A binder for this site on Echinococcus deoxynucleoside kinase has a mixed chemical problem to solve. The surface offers greasy side chains that favor burial, alongside backbone and polar groups that need new hydrogen-bond partners when water leaves. The starting minibinder, 66 residues long, meets it with several β-strands and their loops. All structures and binding outcomes here come from computation, and none has been measured.

Target sequence: MNRTFRVAVEGNIGCGKSTFLNYFKELSPNIQVSPETIELWTDVNGFKLFEAYYADPNRWSATFQSQVMVTAFKRQAEIQTAPVQLFERSINGCRHCFVEVLLRNNRISEEDVKVYDKFYEWGMSMPIFQLDLIVYLRCSPEICAERIRKRDRRGESAISMSPRERK

Starting binder: RDYIMESVREGPAPDPNTVVLEFHLREEDTGEYYTLRLYIDLSDLSYYRLELYDEDGNLVESYTSQ

Predicted structure:
């Protein structure tokens, strides 16, 4: 397979009860599933990164988010085995859903984000990491009515209710 | 008004060149269930249709790219 359709899901995935893998047990060979590998950023070669982050977020937020981003890069670059690839979360979500929240809450410094963004921008420039569609699982009555129109206008990159639609 | 994705599976394909992703969603506030079908054309690697069904199977909303 030289080309696939690559879609990621962002938002409330399996909230509360199940892992992403449990939701894909019935998928066919037409769909390759790439779940988020939480263990790869919670324990790094014996280092309990997740625990370090919770104990001292200001010290470890950038390190933690960088490891999360690297594992997302690895998933988006994995060998393609099916015509459709479905990813749990995305590099895009790492920056715009998680790092952005930390920055707004003063849990990560602007200086650290500047360095993080160099890696993020490099990844976004590489064809191997590109996605065709991102499905955001956020909806209001007004936004549900507008989602299809906005998806059409934005093309293949996102189905979203982004706060920055006009920007 | 967020949705929780509870499962995803391959949905019924209308032809051999289409793969359908079927997302099974629950609206967080109301607990109502929905099914979103995403139709992907493998010949040009694009999506061309979205369908939203309520829990009774009624088509609530759709989009078709032309």
């Amino acid at each position: 397979m030289n080309r696939t359709f690559r879609v990621a899901v962002e938002g409330n995935i399996g909230c509360g009860k199940s892992t992403f893998l449990n939701y894909f047990k019935e998928l066919s060979p037409n769909i390759q599933v790439s779940p988020e590998t939480i263990e790869l950023w919670t324990d790094v070669n014996g280092f309990k990164l997740f625990e370090a982050y919770y104990a001292d977020p200001n010290r470890w937020s950038a390190t933690f988010q960088s490891q999360v981003m690297v594992t997302a890069f690895k998933r988006q670059a994995e060998i393609q085995t099916a015509p459709v690839q479905l990813f749990e979360r995305s590099i895009n979500g790492c920056r715009h859903c998680f790092v952005e929240v930390l920055l707004r809450n003063n849990r990560i410094s602007e200086e650290d984000v500047k360095v993080y963004d160099k890696f993020y921008e490099w990844g976004m420039s590489m064809p191997i990491f590109q996605l065709d569609l991102i499905v955001y699982l956020r909806c209001s009555p007004e936004i549900c009515a507008e989602r299809i129109r906005k998806r059409d206008r934005r093309g293949e990159s996102a189905i979203s209710m982004s706060p920055r639609e006009r920007k | 008004r967020d949705y929780i994705m509870e499962s995803v599976r391959e949905g019924p394909a209308p032809d051999p060149n289409t793969v359908v992703l079927e997302f099974h969603l629950r609206e967080e506030d109301t607990g109502e269930y929905y099914t979103l079908r995403l139709y992907i054309d493998l010949s040009d690697l694009s999506y061309y249709r979205l369908e939203l069904y309520d829990e009774d199977g009624n088509l609530v909303e759709s989009y078709t790219s032309q």

Every replacement is in the binder. Each variant is compared with the parent sequence, the best design up to that point, and its replacements carry forward only if it becomes the new parent.

Q: Binder Leu21, on the second strand, rests against target Ile31. What does changing leucine 21 to glutamine do?

A: Predicted binding is greatly reduced, and no reliable bound arrangement emerges. A polar amide is probably a poor partner for this hydrocarbon surface.

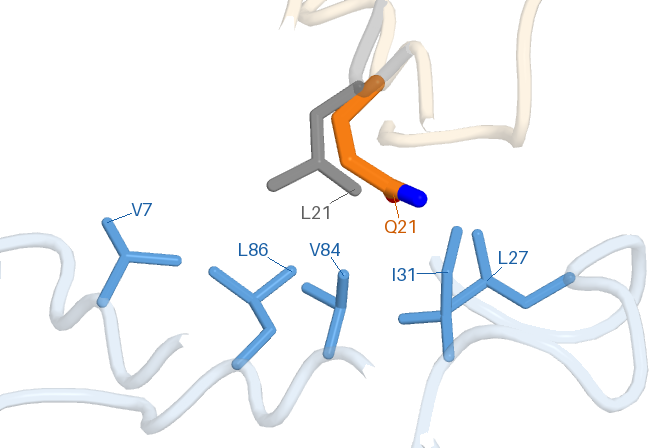
Leucine 21 to glutamine, overlaid on the parent's pose near target Ile31, Val84 and Leu86, with the old side chain gray, the new one orange and target residues blue. Here and below, any dashes link polar atoms that lie close in one sampled model; the text follows the consensus of the predictions, so the two can differ.

Q: Binder Asp2 touches target Arg138, Met5 pairs its backbone with target Asn12 and Gly14 while contacting Ile13 and Phe20, and Val19 meets target Asn30, Ile31 and Val84. What about aspartate 2 to arginine, methionine 5 to valine and valine 19 to lysine?

A: Predicted affinity falls sharply, leaving no trustworthy pose. Charge repulsion, lost packing and a buried lysine are all plausible causes that this variant cannot separate.

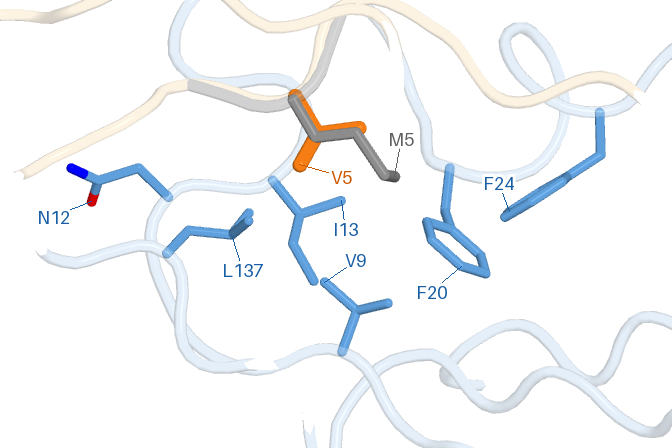
Methionine 5 to valine, overlaid on the parent's pose near target Asn12, Ile13 and Phe20.

Q: Binder Ser7 lies against target Tyr23, Arg9 grazes target Leu27, and Leu52 has no steady partner. How do serine 7 to tyrosine, arginine 9 to tyrosine and leucine 52 to tryptophan fare?

A: Together they are predicted to impair binding severely. The binder has no convincing placement, perhaps because the added rings crowd the interface or disturb its fold.

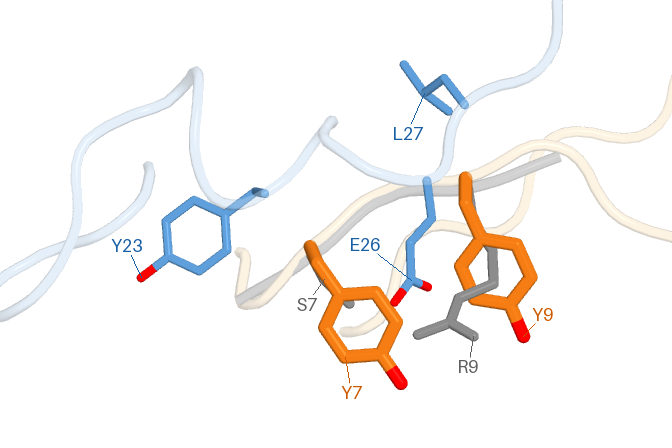
Serine 7 and arginine 9 to tyrosine, overlaid on the parent's pose near target Tyr23 and Leu27.

Q: What happens with serine 7 to valine, at that same contact with target Tyr23?

A: Predicted binding is essentially unchanged. Valine finds no lasting partner, and binder Met5 loses its backbone bond to target Gly14. The serine's contact seems to contribute little.

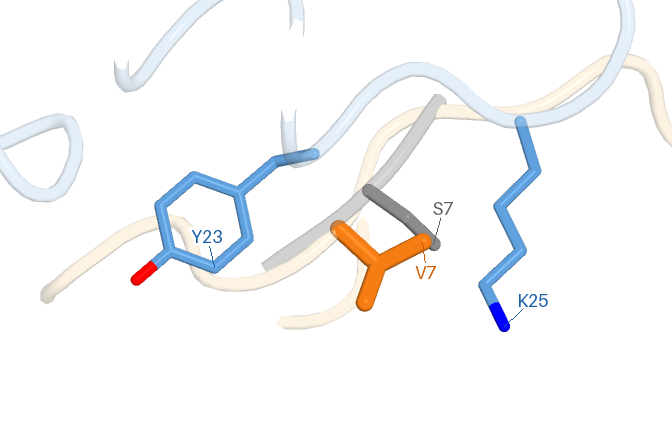
Serine 7 to valine near target Tyr23 and Lys25.

Q: On the fourth strand, binder Leu45 contacts target Arg3 and Thr4, while Tyr47 covers target Phe5 and Leu133 and hydrogen-bonds to the Gly155 backbone. Binder Tyr63 makes no steady contact. What follows from leucine 45 to glutamate, tyrosine 47 to isoleucine and tyrosine 63 to arginine?

A: Predicted affinity is far lower, with no dependable pose. Weakened hydrophobic packing is a likely cause, though no single replacement can be blamed.

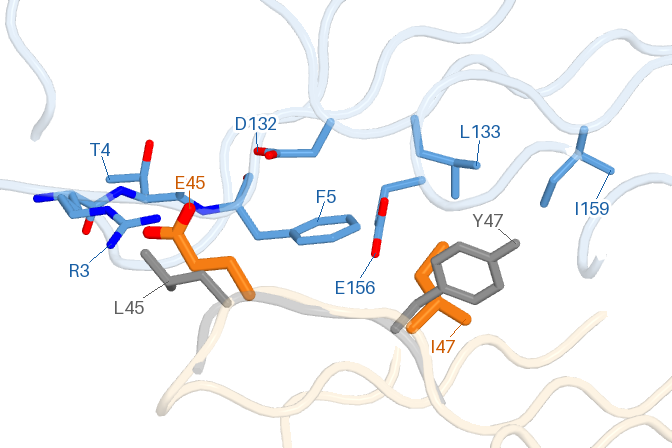
Tyrosine 47 to isoleucine and leucine 45 to glutamate, overlaid on the parent's pose near target Arg3, Phe5 and Leu133.

Q: Binder Leu42 sits in a loop against target Pro83. What is the effect of leucine 42 to tryptophan?

A: Predicted binding is heavily reduced, and the model cannot place the binder with confidence. The indole may be too large for this corner.

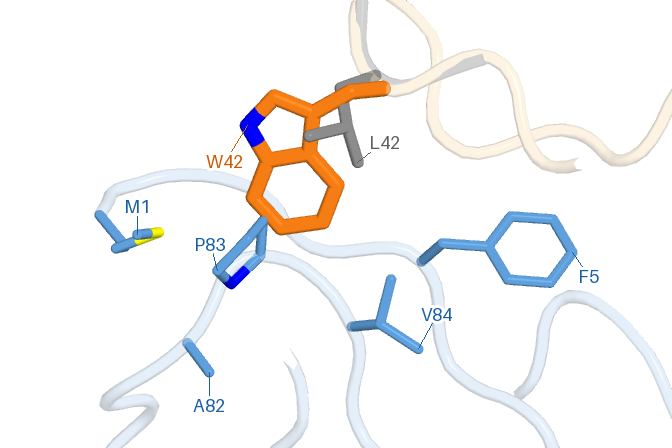
Leucine 42 to tryptophan, overlaid on the parent's pose near target Pro83 and Val84.

Q: Binder Val8, on the first strand, meets target Phe24 and Leu86. What does valine 8 to leucine do?

A: Predicted binding is improved, and this variant becomes the parent sequence. Leucine keeps those partners and reaches target Tyr23, probably filling the hydrophobic space better. The pose shifts too, with binder Tyr48 replacing Tyr47 against target Phe5 and Leu133.

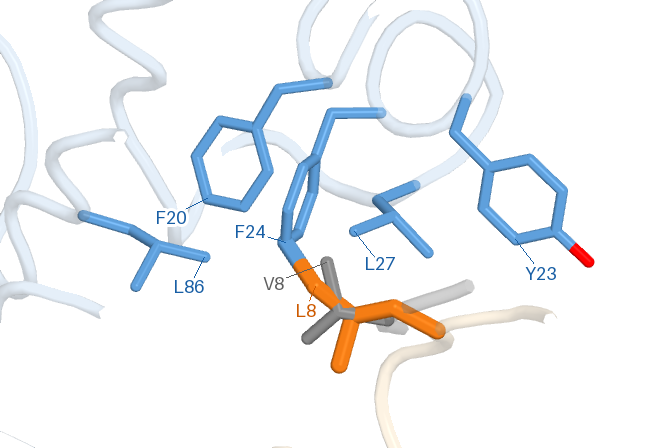
Valine 8 to leucine among target Tyr23, Phe24 and Leu86.

Q: Binder Ile4 touches target Asn12, Ser7 now only brushes target Tyr23, and Leu45 lies along target Arg3, Thr4 and Phe5. What about isoleucine 4 to threonine, serine 7 to glycine and leucine 45 to methionine?

A: Predicted affinity increases, and all three enter the parent sequence. Threonine adds contact with target Ile13, while glycine and methionine keep their predecessors' neighbors. The pose shifts again, bringing binder Tyr3 onto target Met161 and Phe23 onto target Leu86. Better overall seating may explain the gain, which belongs to the set.

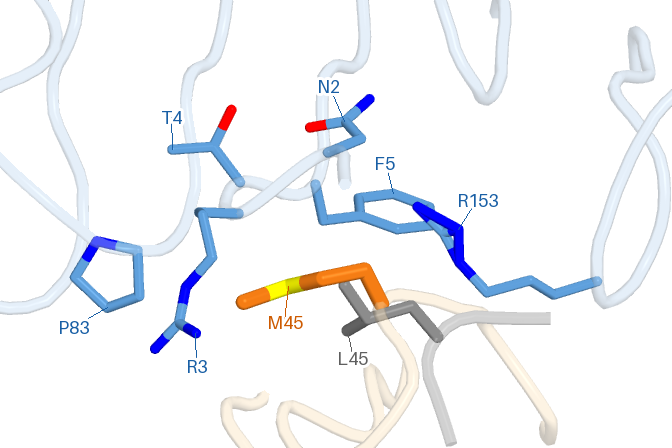
Leucine 45 to methionine beside target Arg3, Thr4 and Phe5.

Q: Binder Arg1 contacts target Pro163, Arg9 now leans on target Tyr23, and Met45 spans target Arg3 through Phe5. How do arginine 1 to glutamate, arginine 9 to glutamine and methionine 45 to leucine fare?

A: Predicted affinity stays about level. Glutamate has no steady partner, glutamine skims target Leu27, and leucine misses target Phe5. Elsewhere, binder Thr4 gains a hydrogen bond to target Asn12, so gains and losses may cancel.

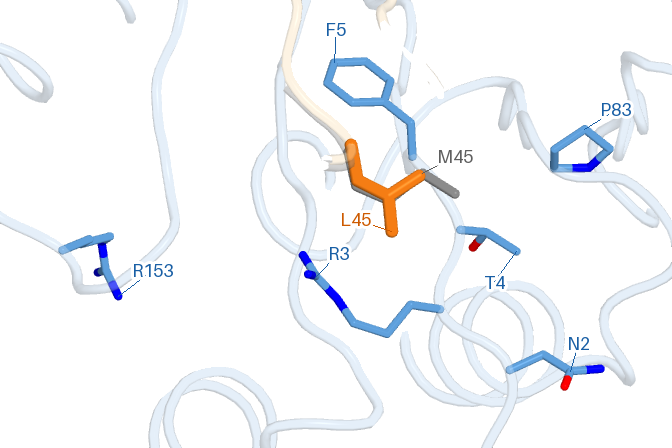
Methionine 45 to leucine beside target Arg3, Thr4 and Phe5.

Q: Binder Leu21 still rests on target Ile31. What happens with leucine 21 to tryptophan?

A: This is predicted to impair binding drastically, and no credible pose remains. Taken with the glutamine result, it suggests that the position needs both nonpolar character and modest size.

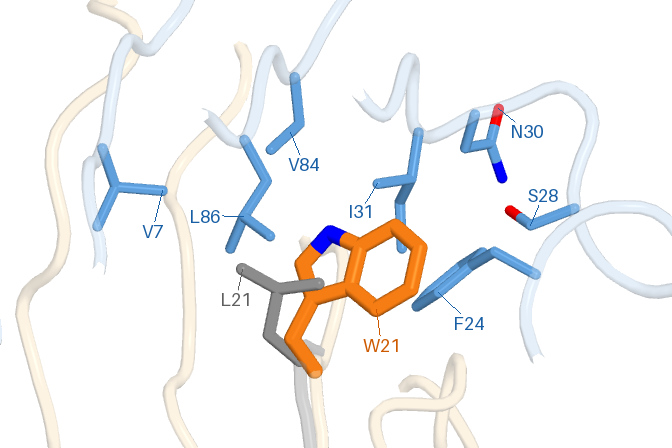
Leucine 21 to tryptophan, overlaid on the parent's pose near target Phe24, Ile31 and Leu86.

Q: Binder Glu10 hydrogen-bonds to target Ser28 and Asn30 and touches Ile31. Binder Arg9 meets target Tyr23, and Met45 covers target Arg3 through Phe5. What follows from arginine 9 to serine, glutamate 10 to glutamine and methionine 45 to proline?

A: Predicted binding is reduced. In a shifted pose, serine only grazes target Leu27, glutamine bonds to Ser28 but not Asn30, and proline hardly reaches the target. Binder Tyr47 also leaves target Phe5 and Leu133. Proline, which suits strands poorly, may share responsibility with the lost hydrogen bond.

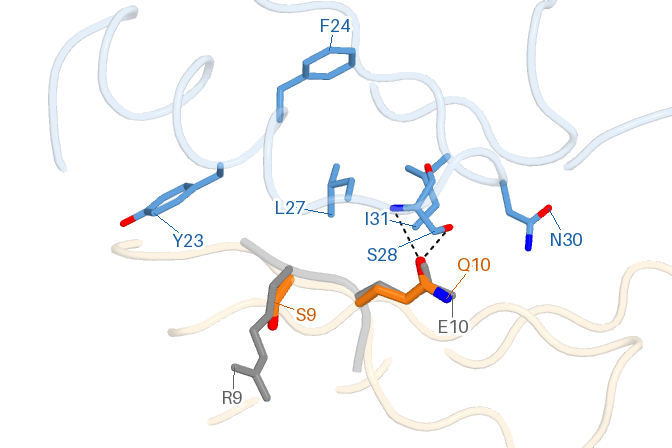
Glutamate 10 to glutamine and arginine 9 to serine near target Tyr23, Leu27, Ser28 and Asn30.

Q: Binder Val19 sits against target Asn30, Ile31 and Val84. What does valine 19 to isoleucine do?

A: Predicted binding is much the same. Isoleucine trades target Ile31 for Pro83, which binder Leu42 releases. A similar β-branched side chain apparently just redistributes the packing.

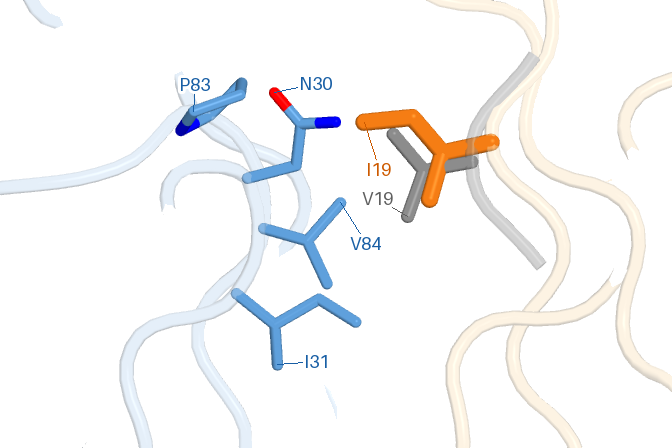
Valine 19 to isoleucine among target Asn30, Ile31, Pro83 and Val84.

Q: Binder Gly7 brushes target Tyr23, Glu10 bonds to target Ser28 and Asn30, and Val19 meets target Asn30, Ile31 and Val84. What about glycine 7 to serine, glutamate 10 to isoleucine and valine 19 to leucine?

A: Predicted affinity drops steeply, and the binder adopts a different pose. Serine has no stable partner, isoleucine touches target Leu27, and leucine retains only Asn30. Losing the glutamate's hydrogen bonds could contribute, but that replacement is not isolated here.

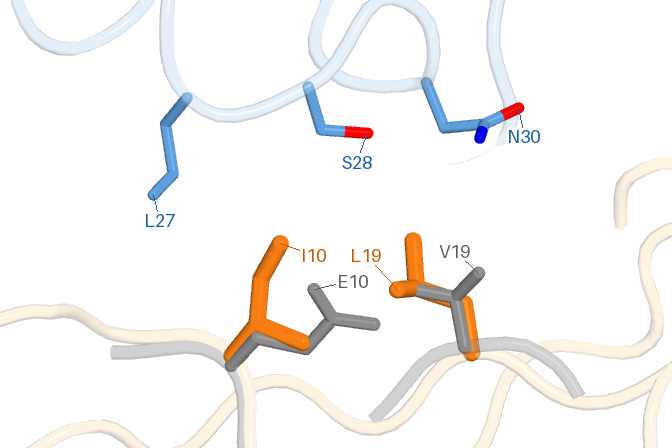
Glutamate 10 to isoleucine and valine 19 to leucine near target Leu27, Ser28 and Asn30, with the old binder overlaid on the new pose.

Q: At that same patch of target Asn30, Ile31 and Val84, how does valine 19 to phenylalanine fare?

A: Predicted affinity is lower. The ring keeps valine's partners, but binder Glu10 loses its hydrogen bond to target Asn30 and its contact with Ile31. The extra bulk seems to displace a useful neighbor.

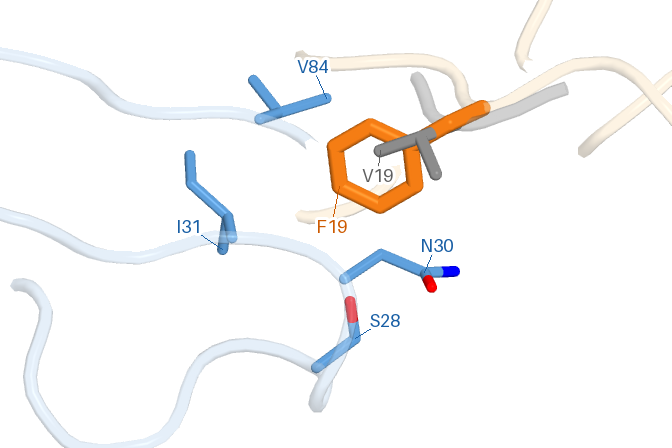
Valine 19 to phenylalanine near target Asn30, Ile31 and Val84.

Q: Binder Leu25, on the second strand, touches target Met161. What is the effect of leucine 25 to glutamate?

A: Predicted binding is strongly reduced. Glutamate contacts target Leu137 and Met161, while binder Tyr3 and Leu52 let go of Met161. A carboxylate among nonpolar groups probably sheds water without compensation.

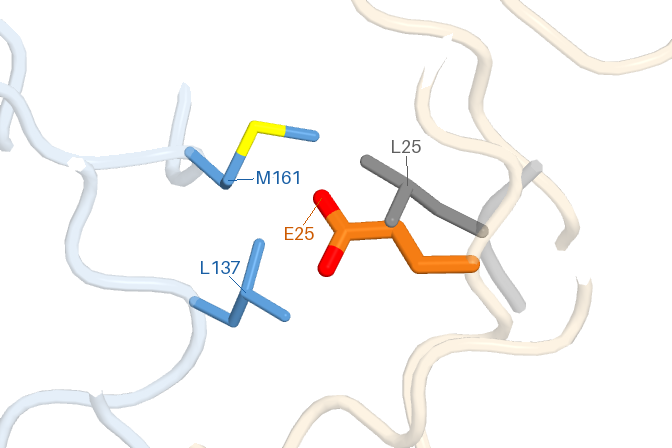
Leucine 25 to glutamate beside target Leu137 and Met161.

Q: Binder Leu52, on the fourth strand, also touches target Met161. What happens with leucine 52 to serine?

A: Predicted affinity is effectively unchanged, although serine makes no steady contact. This leucine is probably peripheral, and new packing between binder Leu25 and target Leu137 may compensate.

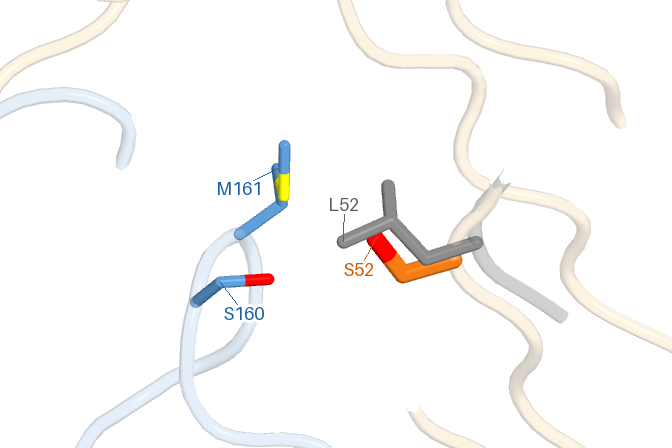
Leucine 52 to serine near target Ser160 and Met161.

Q: Binder Arg9 leans on target Tyr23. What does arginine 9 to glutamine do on its own?

A: It is predicted to improve binding and joins the parent sequence. Glutamine merely skims target Leu27, so its own contacts do not explain the gain. The first strand may sit better, since binder Thr4 now bonds to target Asn12 and touches Cys15, and Met5 reaches target Val9. The earlier accompanying replacements at positions 1 and 45 apparently masked this benefit.

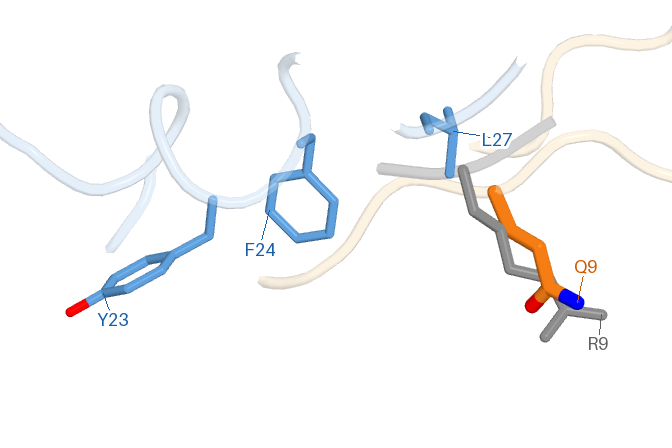
Arginine 9 to glutamine near target Tyr23, Phe24 and Leu27.

Q: Binder Met5 contacts target Val9 and Ile13, with backbone bonds to Asn12 and Gly14. What follows from methionine 5 to valine alone?

A: Predicted affinity decreases sharply. The backbone bonds and the Ile13 contact survive, but valine falls short of target Val9, and binder Thr4 loses its bond to target Asn12. Methionine's reach appears to anchor this stretch.

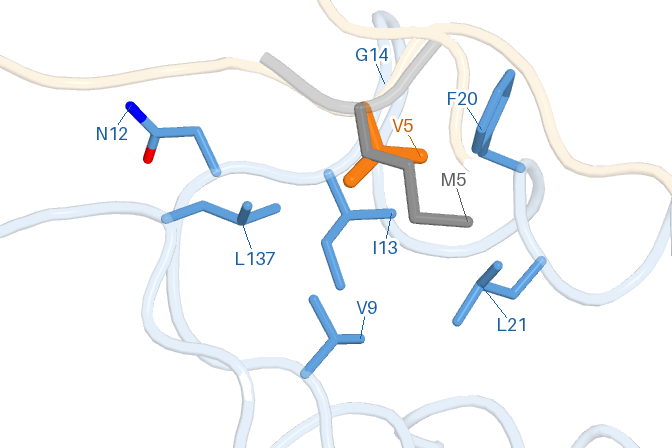
Methionine 5 to valine near target Val9, Asn12, Ile13 and Gly14.

Q: Binder Glu10 bonds to target Ser28 and Asn30 and lies against Ile31. How does glutamate 10 to aspartate fare?

A: Predicted binding is greatly reduced. Aspartate keeps the charge, the Ser28 bond and the Ile31 contact, but loses the bond to Asn30. It is probably too short to bridge the site.

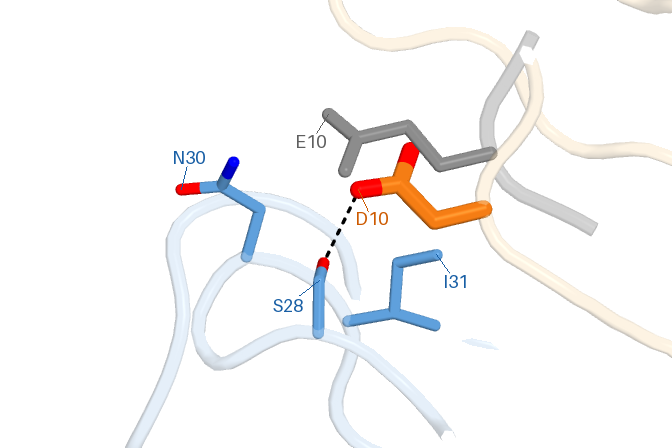
Glutamate 10 to aspartate beside target Ser28, Asn30 and Ile31.

The best design overall carries isoleucine 4 to threonine, serine 7 to glycine, valine 8 to leucine, arginine 9 to glutamine and leucine 45 to methionine. Its predicted binding is far better than that of the starting binder, and its interface is modelled with confidence.

Final binder: RDYTMEGLQEGPAPDPNTVVLEFHLREEDTGEYYTLRLYIDLSDMSYYRLELYDEDGNLVESYTSQ

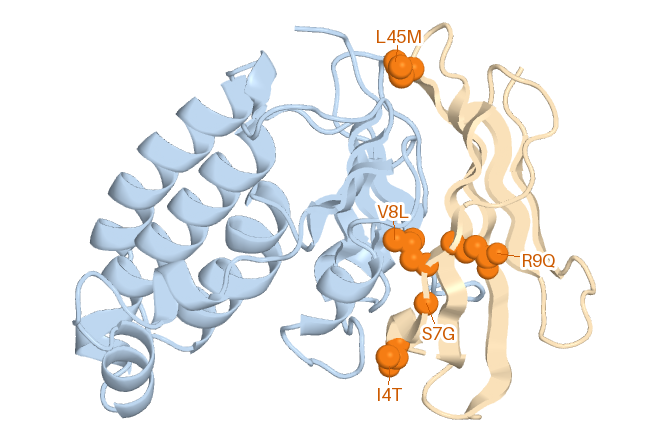
The final complex, with the target pale blue, the binder pale orange and side chains that differ from the start shown as orange spheres.

The predictions favor a first strand that pairs its backbone with target Asn12, Gly14 and Leu137 and presents side chains of suitable reach. That means methionine at binder position 5 for target Val9 and Ile13, leucine at 8 for target Phe24, Leu27 and Leu86, and glutamate at 10 for target Ser28 and Asn30. Neutral glutamine is preferred to arginine at 9. Binder Thr4, Gly7 and Met45 are supported only as a group.

Elsewhere they favor modest nonpolar side chains: valine or isoleucine at binder position 19, and leucine at 21, 25 and 42, facing target Ile31, Val84, Met161 and Pro83. Binder Tyr47 covers target Phe5 and Leu133 in the final model, while position 52 tolerates serine. They disfavor large rings at 19, 21 and 42, polar or charged groups at 21 and 25, and shorter side chains at 5 and 10.